The starting design is a 117-residue nanobody modelled against arsenate reductase (glutaredoxin) from a Flavobacteriaceae bacterium, with all three CDR loops resting on a mostly helical patch.

Target sequence: MLIYHNPRCRKSREALDYLNQLNIDLSIILYLSNPLNKKNIIDLLSKLKIKAIDLVRKNELLWKSDYSKKILNEDEVISIIIDNPKLIERPVIEYKETAVIARPIEKLYDFLKNIKP

Starting nanobody: QVQLQESGGGLVQPGGSLRLSCAASGSTSGIHIMGWYRQAPGKQRELVAAIDIFDVAYYADSVKGRFTISRDNAKNTVYLQMNSLKPEDTAVYYCTAYDFRRRVKYWGQGTQVTVSS

Folding the sequences together gives this model.
Amino acid sequence: MLIYHNPRCRKSREALDYLNQLNIDLSIILYLSNPLNKKNIIDLLSKLKIKAIDLVRKNELLWKSDYSKKILNEDEVISIIIDNPKLIERPVIEYKETAVIARPIEKLYDFLKNIKP
Amino acid sequence: QVQLQESGGGLVQPGGSLRLSCAASGSTSGIHIMGWYRQAPGKQRELVAAIDIFDVAYYADSVKGRFTISRDNAKNTVYLQMNSLKPEDTAVYYCTAYDFRRRVKYWGQGTQVTVSS
């Protein structure tokens, strides 16, 4: 199981801690230190079953100032995310062909019930 | 504060069965994960099994297929059904409860399980 983790984010830490207390075999992706490429983002969006705009943290100052009023296509949003990984909503939990944005934490609970790792 | 009361330990012959119980009392509203650790003489404490409030369970490889963890959320109680017991299962078994909100793990006093001819 993979967690796309930001150590400075409380919700990301809560999800990581929950998975660790269940002793789930977990690989941590520090996506701010080891940025995701285009293939990684497209694959993740497919597993999440969302559009790129739904992966964006729209409350970030960068997004509000530079992008929130623009009309952007899918490829443009993906390019913005690649260039600005802090815009990625977190945490993201991935297992096999499925993923979830664990916000609120109840989405992690439902995800775990459905996959039964 | 959370108090944990274990019961069900004892002496049993190899191949026998025991059922451990642990009831949590006190400020239990944040308790999402309960589990069992064990410590044999001269060894480090090891996780045996853990279960969340949605019945997502983990087992150590050494006990898979022999031990079953379950919980009664209405009673804040976790159970460990131990079947096909072996001498190497001899240990003090500790109940644990993890408060997700406080990020604190609580420990019981322990119950002795002895598997001997």

Numbering runs sequentially along each chain, without an antibody scheme. Every structure and outcome here is computed, and none comes from an experiment.

At the centre, binder H32, I33, D52 and F100 surround target Y18. Binder F54 and V56 cover the target's C-terminal stretch from Y109 to P117, while binder L47 and Y58 meet the target loop residue N23. From CDR3, Y98 and K105 reach target Q21, and R103 forms a salt bridge with target D17, close to the like-charged target R13. This design is the current lead until another improves on it.

## Design 1: I51→T and D52→L

In CDR2, I51 only grazes target L22, whereas D52 lies against target Y18 and L22 and hydrogen-bonds to the tyrosine. There is reason to expect that I51→T with D52→L makes binding much weaker. The variant finds no reliable pose and is dropped. Leucine cannot supply the hydrogen bond, a plausible cause, though threonine may also unsettle the loop.

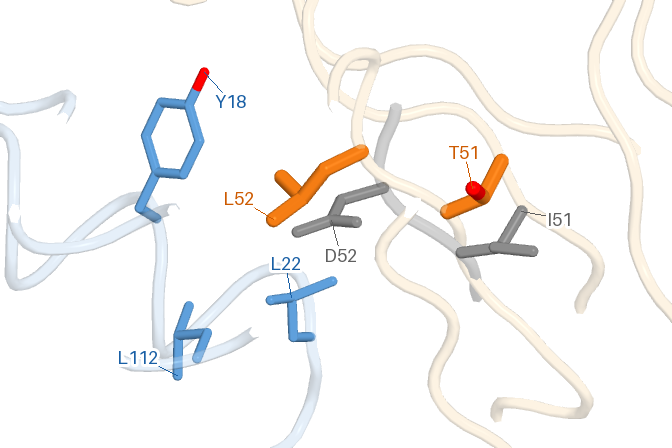
D52→L and I51→T near target Y18, L22 and L112, with old side chains gray, new ones orange and target residues blue. The close-ups each come from a single predicted structure, whose polar contacts are dashed; the description keeps to bonds found in a majority of the models.

## Design 2: A57→I, Y58→K and R101→D

Binder Y58 touches target L22 and hydrogen-bonds to N23; binder A57 and R101 make no lasting contact. Under these substitutions, the interface is predicted to become stronger, and all three carry forward. K58 rests on target N23 and forms a salt bridge with D25, while I57 and D101 stay unengaged. Framework Y37 gains a hydrogen bond to target N23, and binder R103 pairs with target E14 and escapes R13. Better charge pairing probably outweighs binder H32's lost contact with target Y109.

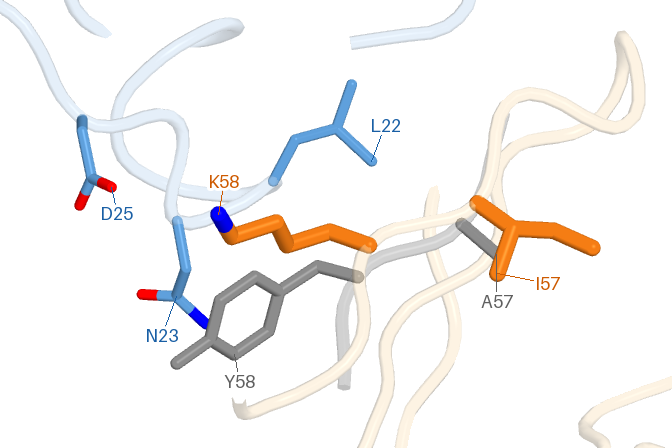
Y58→K and A57→I with target L22, N23 and D25.

## Design 3: Y98→F and R103→S

In CDR3, Y98 now hydrogen-bonds to target D17 and touches Q21, while R103 bridges to target E14 and D17. The variant with Y98→F and R103→S is one to drop, predicted to bind far worse. No dependable pose emerges. Removing both a hydroxyl and a positive charge probably leaves this acidic helix face poorly partnered.

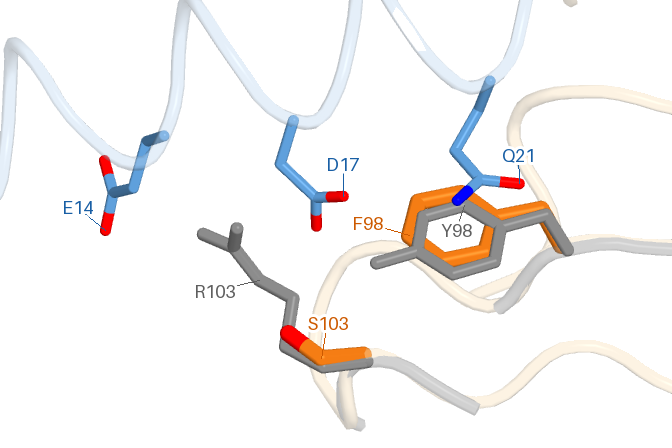
Y98→F and R103→S with target E14, D17 and Q21.

## Design 4: K58→R and K105→D

Binder K58 engages target N23 and D25, and binder K105 hydrogen-bonds to target Q21. Once K58→R and K105→D are introduced, the modelled interaction weakens sharply, with no settled pose. Arginine preserves charge, so suspicion falls more on the short, negative aspartate, although the two effects cannot be separated.

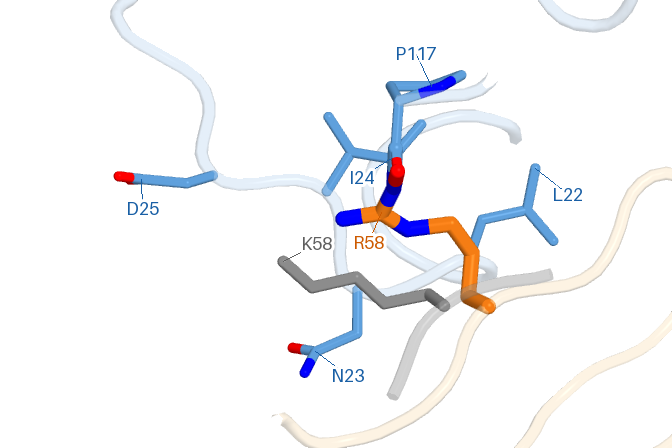
K58→R with target L22 through D25 and P117.

## Design 5: H32→Q, K58→Y and F100→L

Binder H32 and F100 flank target Y18, F100 also touches target E14, and K58 pairs with target D25. Basically, these substitutions push predicted binding far downward. Q32 and L100 still touch Y18, L100 adds target I105 and Y109, and Y58 recovers its original contacts. However, the salt bridges to target D25 and E14 vanish, as does binder Y37's hydrogen bond, suggesting that extra packing cannot repay the polar losses.

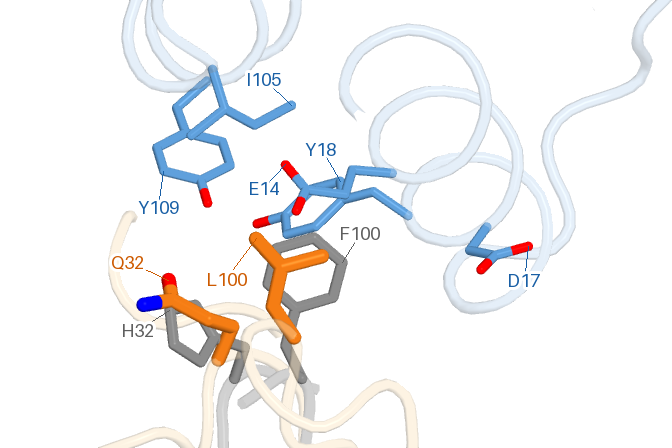
F100→L and H32→Q with target E14, Y18, I105 and Y109.

## Design 6: F54→H and D55→G

In CDR2, F54 lies against target Y109 and K113, and its neighbour D55 has no regular partner. Compared with the current lead, the binder carrying F54→H and D55→G shows a gain in predicted affinity, so both are kept. H54 touches the same residues and G55 remains unengaged, leaving the gain unexplained by contacts. Glycine may ease the loop's turn, or histidine may suit these partly polar neighbours.

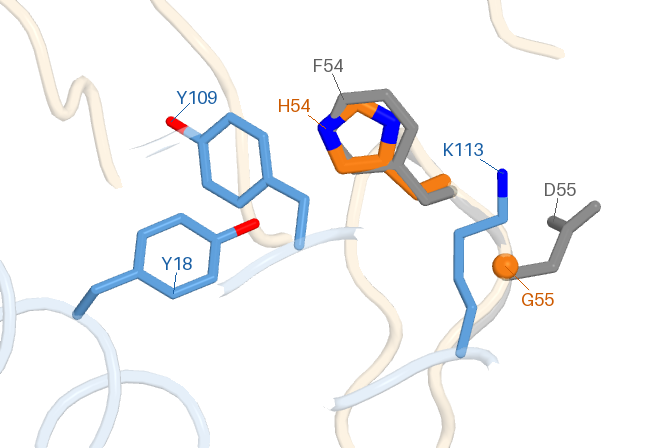
F54→H and D55→G with target Y18, Y109 and K113.

## Design 7: K58→T and F100→Y

In the current lead, K58 touches only target N23, and F100 covers target E14 and Y18. There is reason to expect that K58→T with F100→Y makes binding weaker. New hydrogen bonds do appear, including T58 to target L22's backbone and Y100 to target E14. Yet binder Y37 and Y98 lose theirs, and R103 again approaches target R13, apparently a poor exchange.

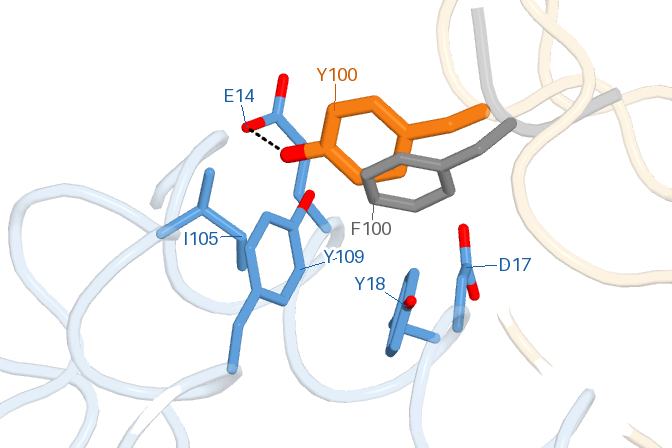
F100→Y with target E14, Y18, I105 and Y109.

## Design 8: Y98→F and F100→M

Binder Y98 hydrogen-bonds to target D17, and F100 leans on target E14 and Y18. Under Y98→F and F100→M, the interface is expected to become weaker. F98 retains only target Q21, and M100 only Y18. Binder R103 also leaves target E14 and Y37 loses its bond to target N23, so the cost may be spread over several polar contacts.

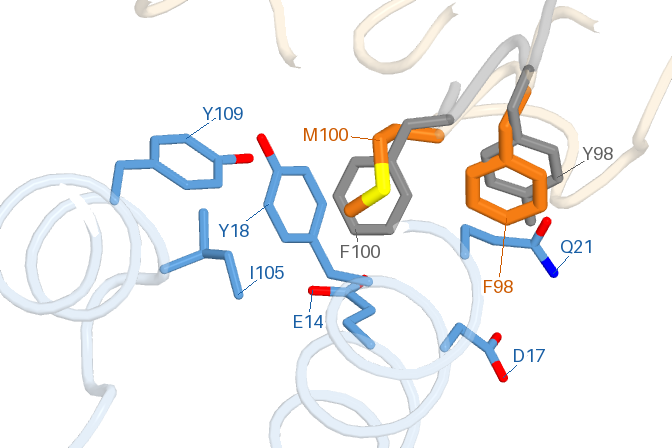
F100→M and Y98→F with target E14, D17, Y18 and Q21.

## Design 9: H54→Y and R103→N

Binder H54 meets target Y109 and K113, while R103 pairs with target E14 and D17. This variant is discarded, with far worse predicted binding. Y54 keeps the same partners, but N103 hardly reaches D17, and binder Y98 lets go of it too. Disengagement from the acidic patch is the likelier cause.

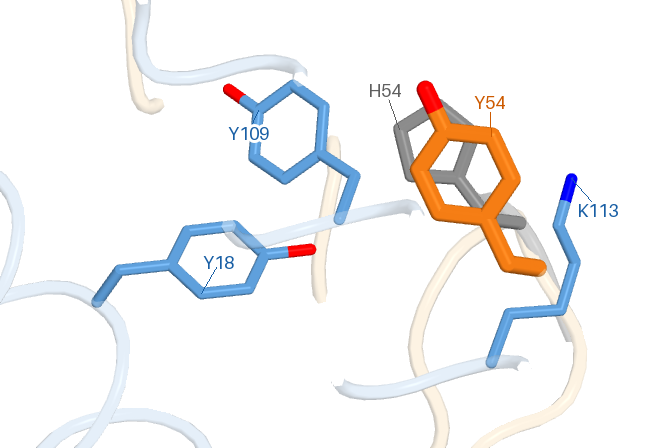
H54→Y with target Y18, Y109 and K113.

## Design 10: I57→L and K58→H

Binder I57 brushes target P117, and K58 rests on target N23. Once I57→L and K58→H are introduced, the computed interaction weakens greatly. L57 still brushes P117, and H58 keeps N23 and even hydrogen-bonds to its backbone. The contacts do not explain the loss, though giving up a positive charge near target D25 may matter.

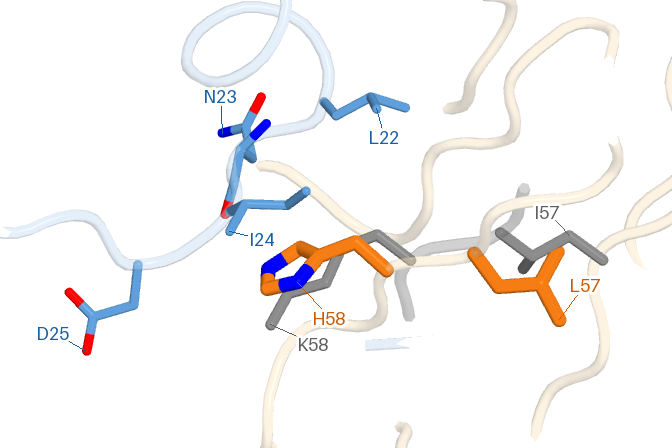
K58→H and I57→L with target L22 through D25.

## Design 11: I33→V, I51→G and H54→F

In CDR1, I33 nestles among target Y18, Q21 and L22. Binder I51 skims target L22, and H54 meets target Y109 and K113. Taken together, the substitutions push predicted binding steeply downward, leaving no trustworthy pose. Earlier leads accommodate F54, so thinner central packing or a CDR2 strand loosened by glycine seems more likely responsible.

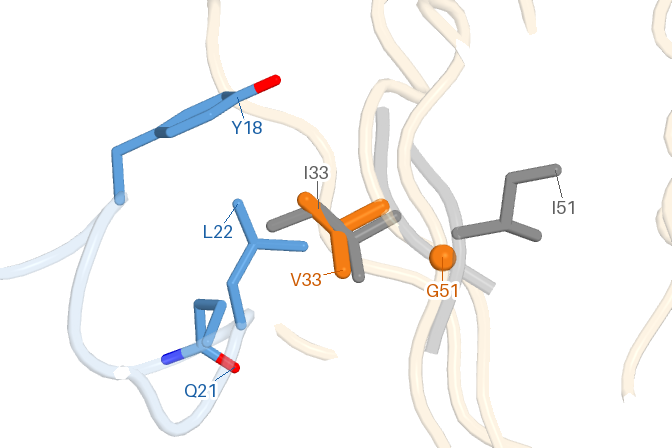
I33→V and I51→G with target Y18, Q21 and L22.

## Design 12: H32→Q and K58→Y

Binder H32 contacts target Y18, and K58 contacts target N23. Relative to the current lead, the binder carrying H32→Q and K58→Y shows a large loss of predicted affinity. Q32 only skims target Y18 and Y109. Y58 hydrogen-bonds to N23 while binder Y37 stops doing so, as in design 5, hinting that the two tyrosines compete for it.

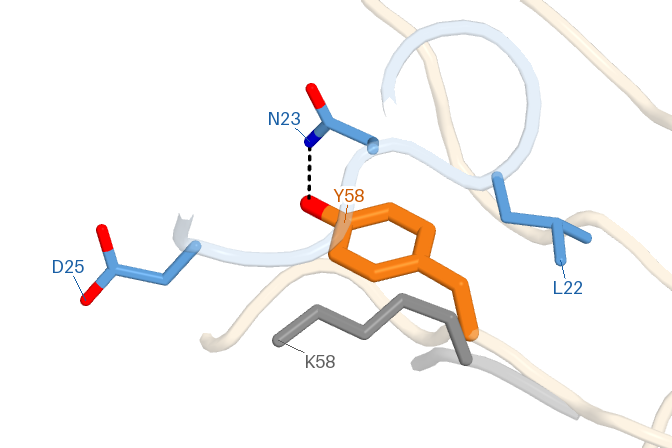
K58→Y with target L22, N23 and D25.

## Design 13: A50→Q, D52→P and R103→G

Binder A50 grazes target L22, D52 hydrogen-bonds to target Y18, and R103 bridges to target E14 and D17. There is reason to expect that these substitutions make binding much weaker. The nanobody cannot be placed with confidence. Proline and glycine remove polar contacts and may distort their loops, while glutamine may crowd L22.

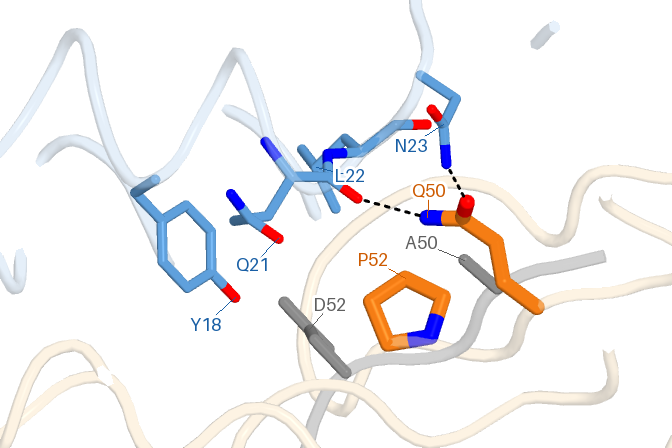
A50→Q and D52→P with target Y18, Q21, L22 and N23.

## Design 14: I33→F, Y98→I and R103→L

Binder I33 sits among target Y18, Q21 and L22, while binder Y98 and R103 share target D17. Under these substitutions, the interface is predicted to become far weaker, and no convincing pose remains. Phenylalanine may be too bulky for the centre, and neither aliphatic replacement can hydrogen-bond to an acid.

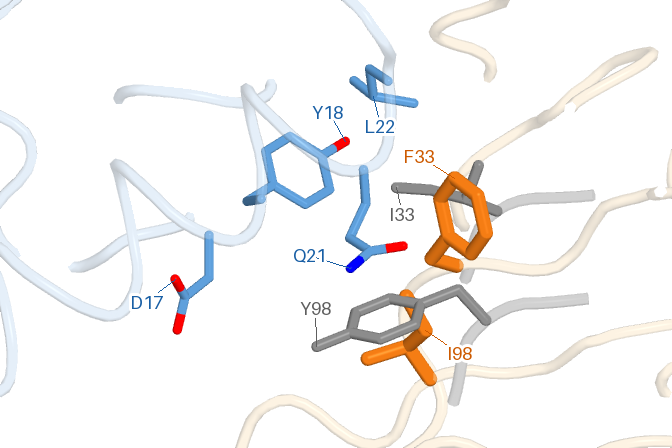
I33→F and Y98→I with target D17, Y18, Q21 and L22.

## Design 15: H54→V, V56→Y and Y98→S

Binder H54 touches target Y109 and K113, V56 fits against target L112, K113 and P117, and Y98 meets target D17 and Q21. The variant is set aside, as it is expected to bind far worse. Its pose is unresolved. Tyrosine may overfill valine's niche, while the other substitutions strip away ring packing.

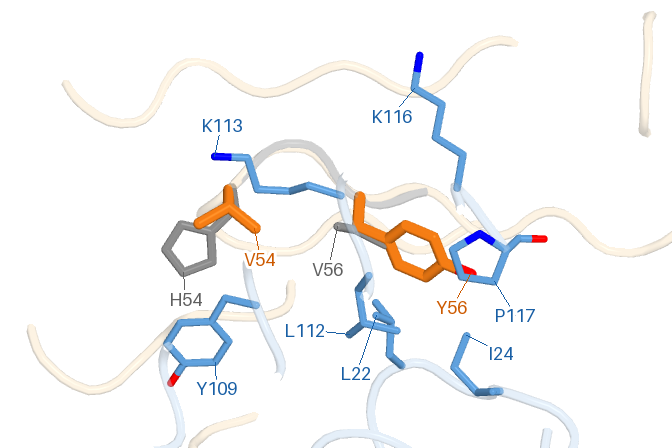
H54→V and V56→Y laid onto the earlier design's pose, with target Y109, L112, K113 and P117.

## Design 16: D52→N, F100→N and R103→Q

Binder D52 and F100 both contact target Y18, and R103 pairs with target E14 and D17. Once the three amides are introduced, the predicted interaction persists about unaltered, and the current lead stays. N52 keeps the hydrogen bond to Y18, N100 touches Y18 and bonds to target Y109, and Q103 bonds to D17, which binder Y98 releases. Neutral hydrogen bonds can apparently stand in for charged ones here.

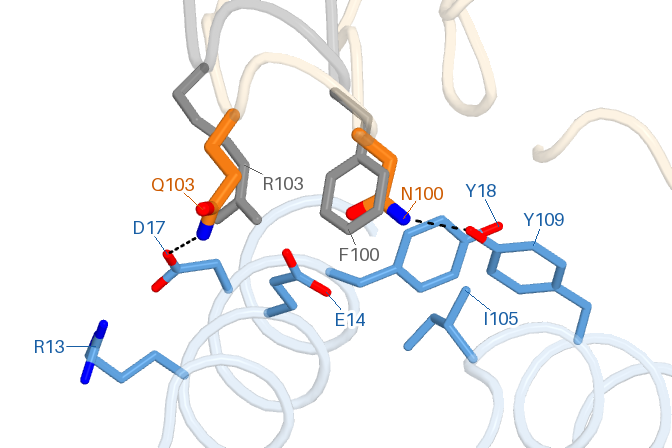
F100→N and R103→Q with target E14, D17, Y18 and Y109.

## Design 17: Y98→F and F100→H

Binder Y98 offers its hydroxyl to target D17, and F100 covers target E14 and Y18. In short, Y98→F with F100→H pushes computed binding far downward. H100 keeps both partners, but F98 holds only target Q21, and binder R103 loses E14. Design 8 differs only at position 100, so alongside F98 histidine fares worse than methionine, for reasons the contacts leave unclear.

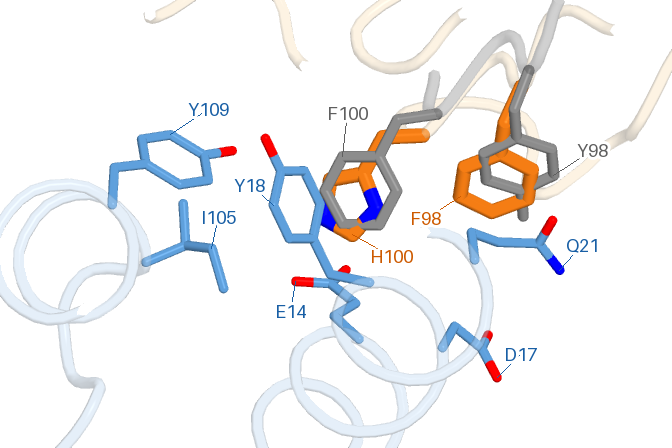
F100→H and Y98→F with target E14, D17, Y18 and Q21.

## Design 18: F100→V and R102→T

Binder F100 spans target E14 and Y18, while R102 has no consistent contact. Compared with the current lead, the binder carrying F100→V and R102→T shows a gain in predicted affinity, and both carry forward. V100 touches only Y18, T102 stays free, binder Y98 loses target D17, and R103 nears target R13. These contacts do not account for the gain; the β-branched residues might favor a suitable CDR3 shape.

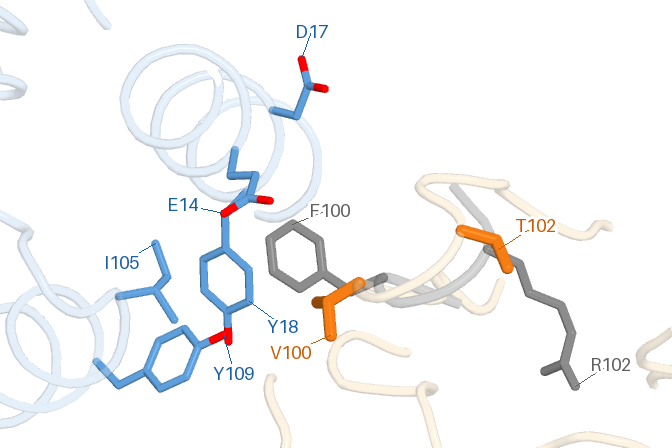
F100→V and R102→T with target E14, D17 and Y18.

## Design 19: D52→K and V56→Y

Binder D52 hydrogen-bonds to target Y18, and V56 tucks among target L22, L112, K113 and P117. There is reason to expect that D52→K with V56→Y makes binding much weaker. No credible pose is found, possibly because both larger side chains crowd closely fitted sites.

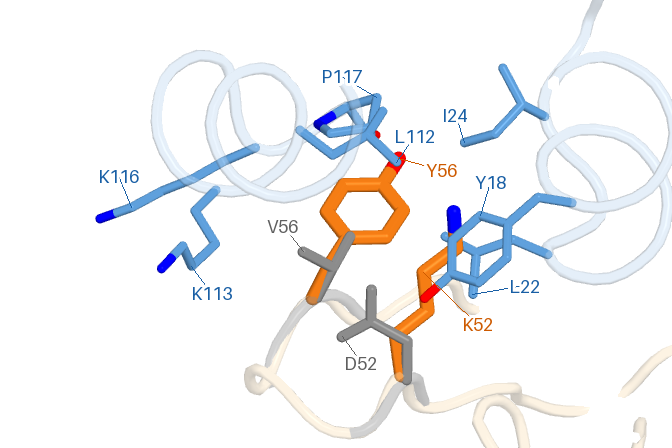
V56→Y and D52→K laid onto the earlier design's pose, with target Y18, L22, L112, K113 and P117.

## The resulting nanobody

Design 18 is the best overall, with a confidently modelled interface and far better predicted binding than the start. It carries F54→H, D55→G, A57→I, Y58→K, F100→V, R101→D and R102→T.

Final sequence: QVQLQESGGGLVQPGGSLRLSCAASGSTSGIHIMGWYRQAPGKQRELVAAIDIHGVIKYADSVKGRFTISRDNAKNTVYLQMNSLKPEDTAVYYCTAYDVDTRVKYWGQGTQVTVSS

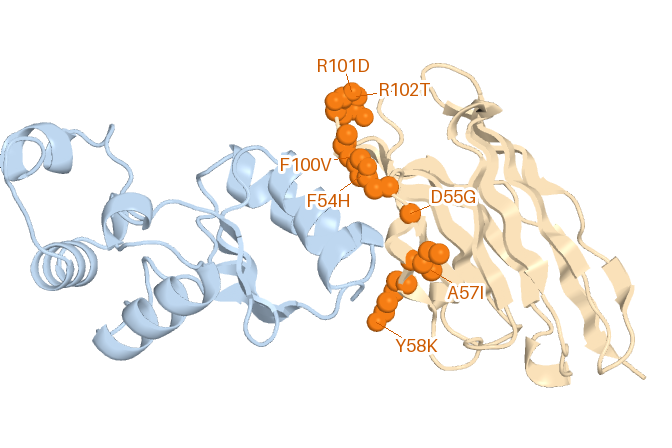
The whole final complex, with the target pale blue, the binder pale orange and side chains that differ from the start as orange spheres.

## What this target wants

Because substitutions always come in groups, preferences at single positions are inferences. The predictions favor a snug centre around target Y18, Q21 and L22, built from binder H32, I33 and a short hydrogen-bonding residue at 52, either aspartate or asparagine. A compact valine suffices at binder 100. Against the target's C-terminal stretch, they favor histidine at 54, followed by glycine and a small hydrophobic V56.

At the polar edges, they favor binder K58 beside target N23, with Y37 free to hydrogen-bond there, and binder Y98 and K105 at target Q21. Binder 103 appears to need a polar side chain long enough to reach target D17, such as arginine or glutamine.

The predictions disfavor designs that add bulk at binder 33 or 56, shrink I51, lose the hydrogen bond from 52 to target Y18, put a short or nonpolar residue at 103, or replace K58 or Y98, even when new contacts appear in return.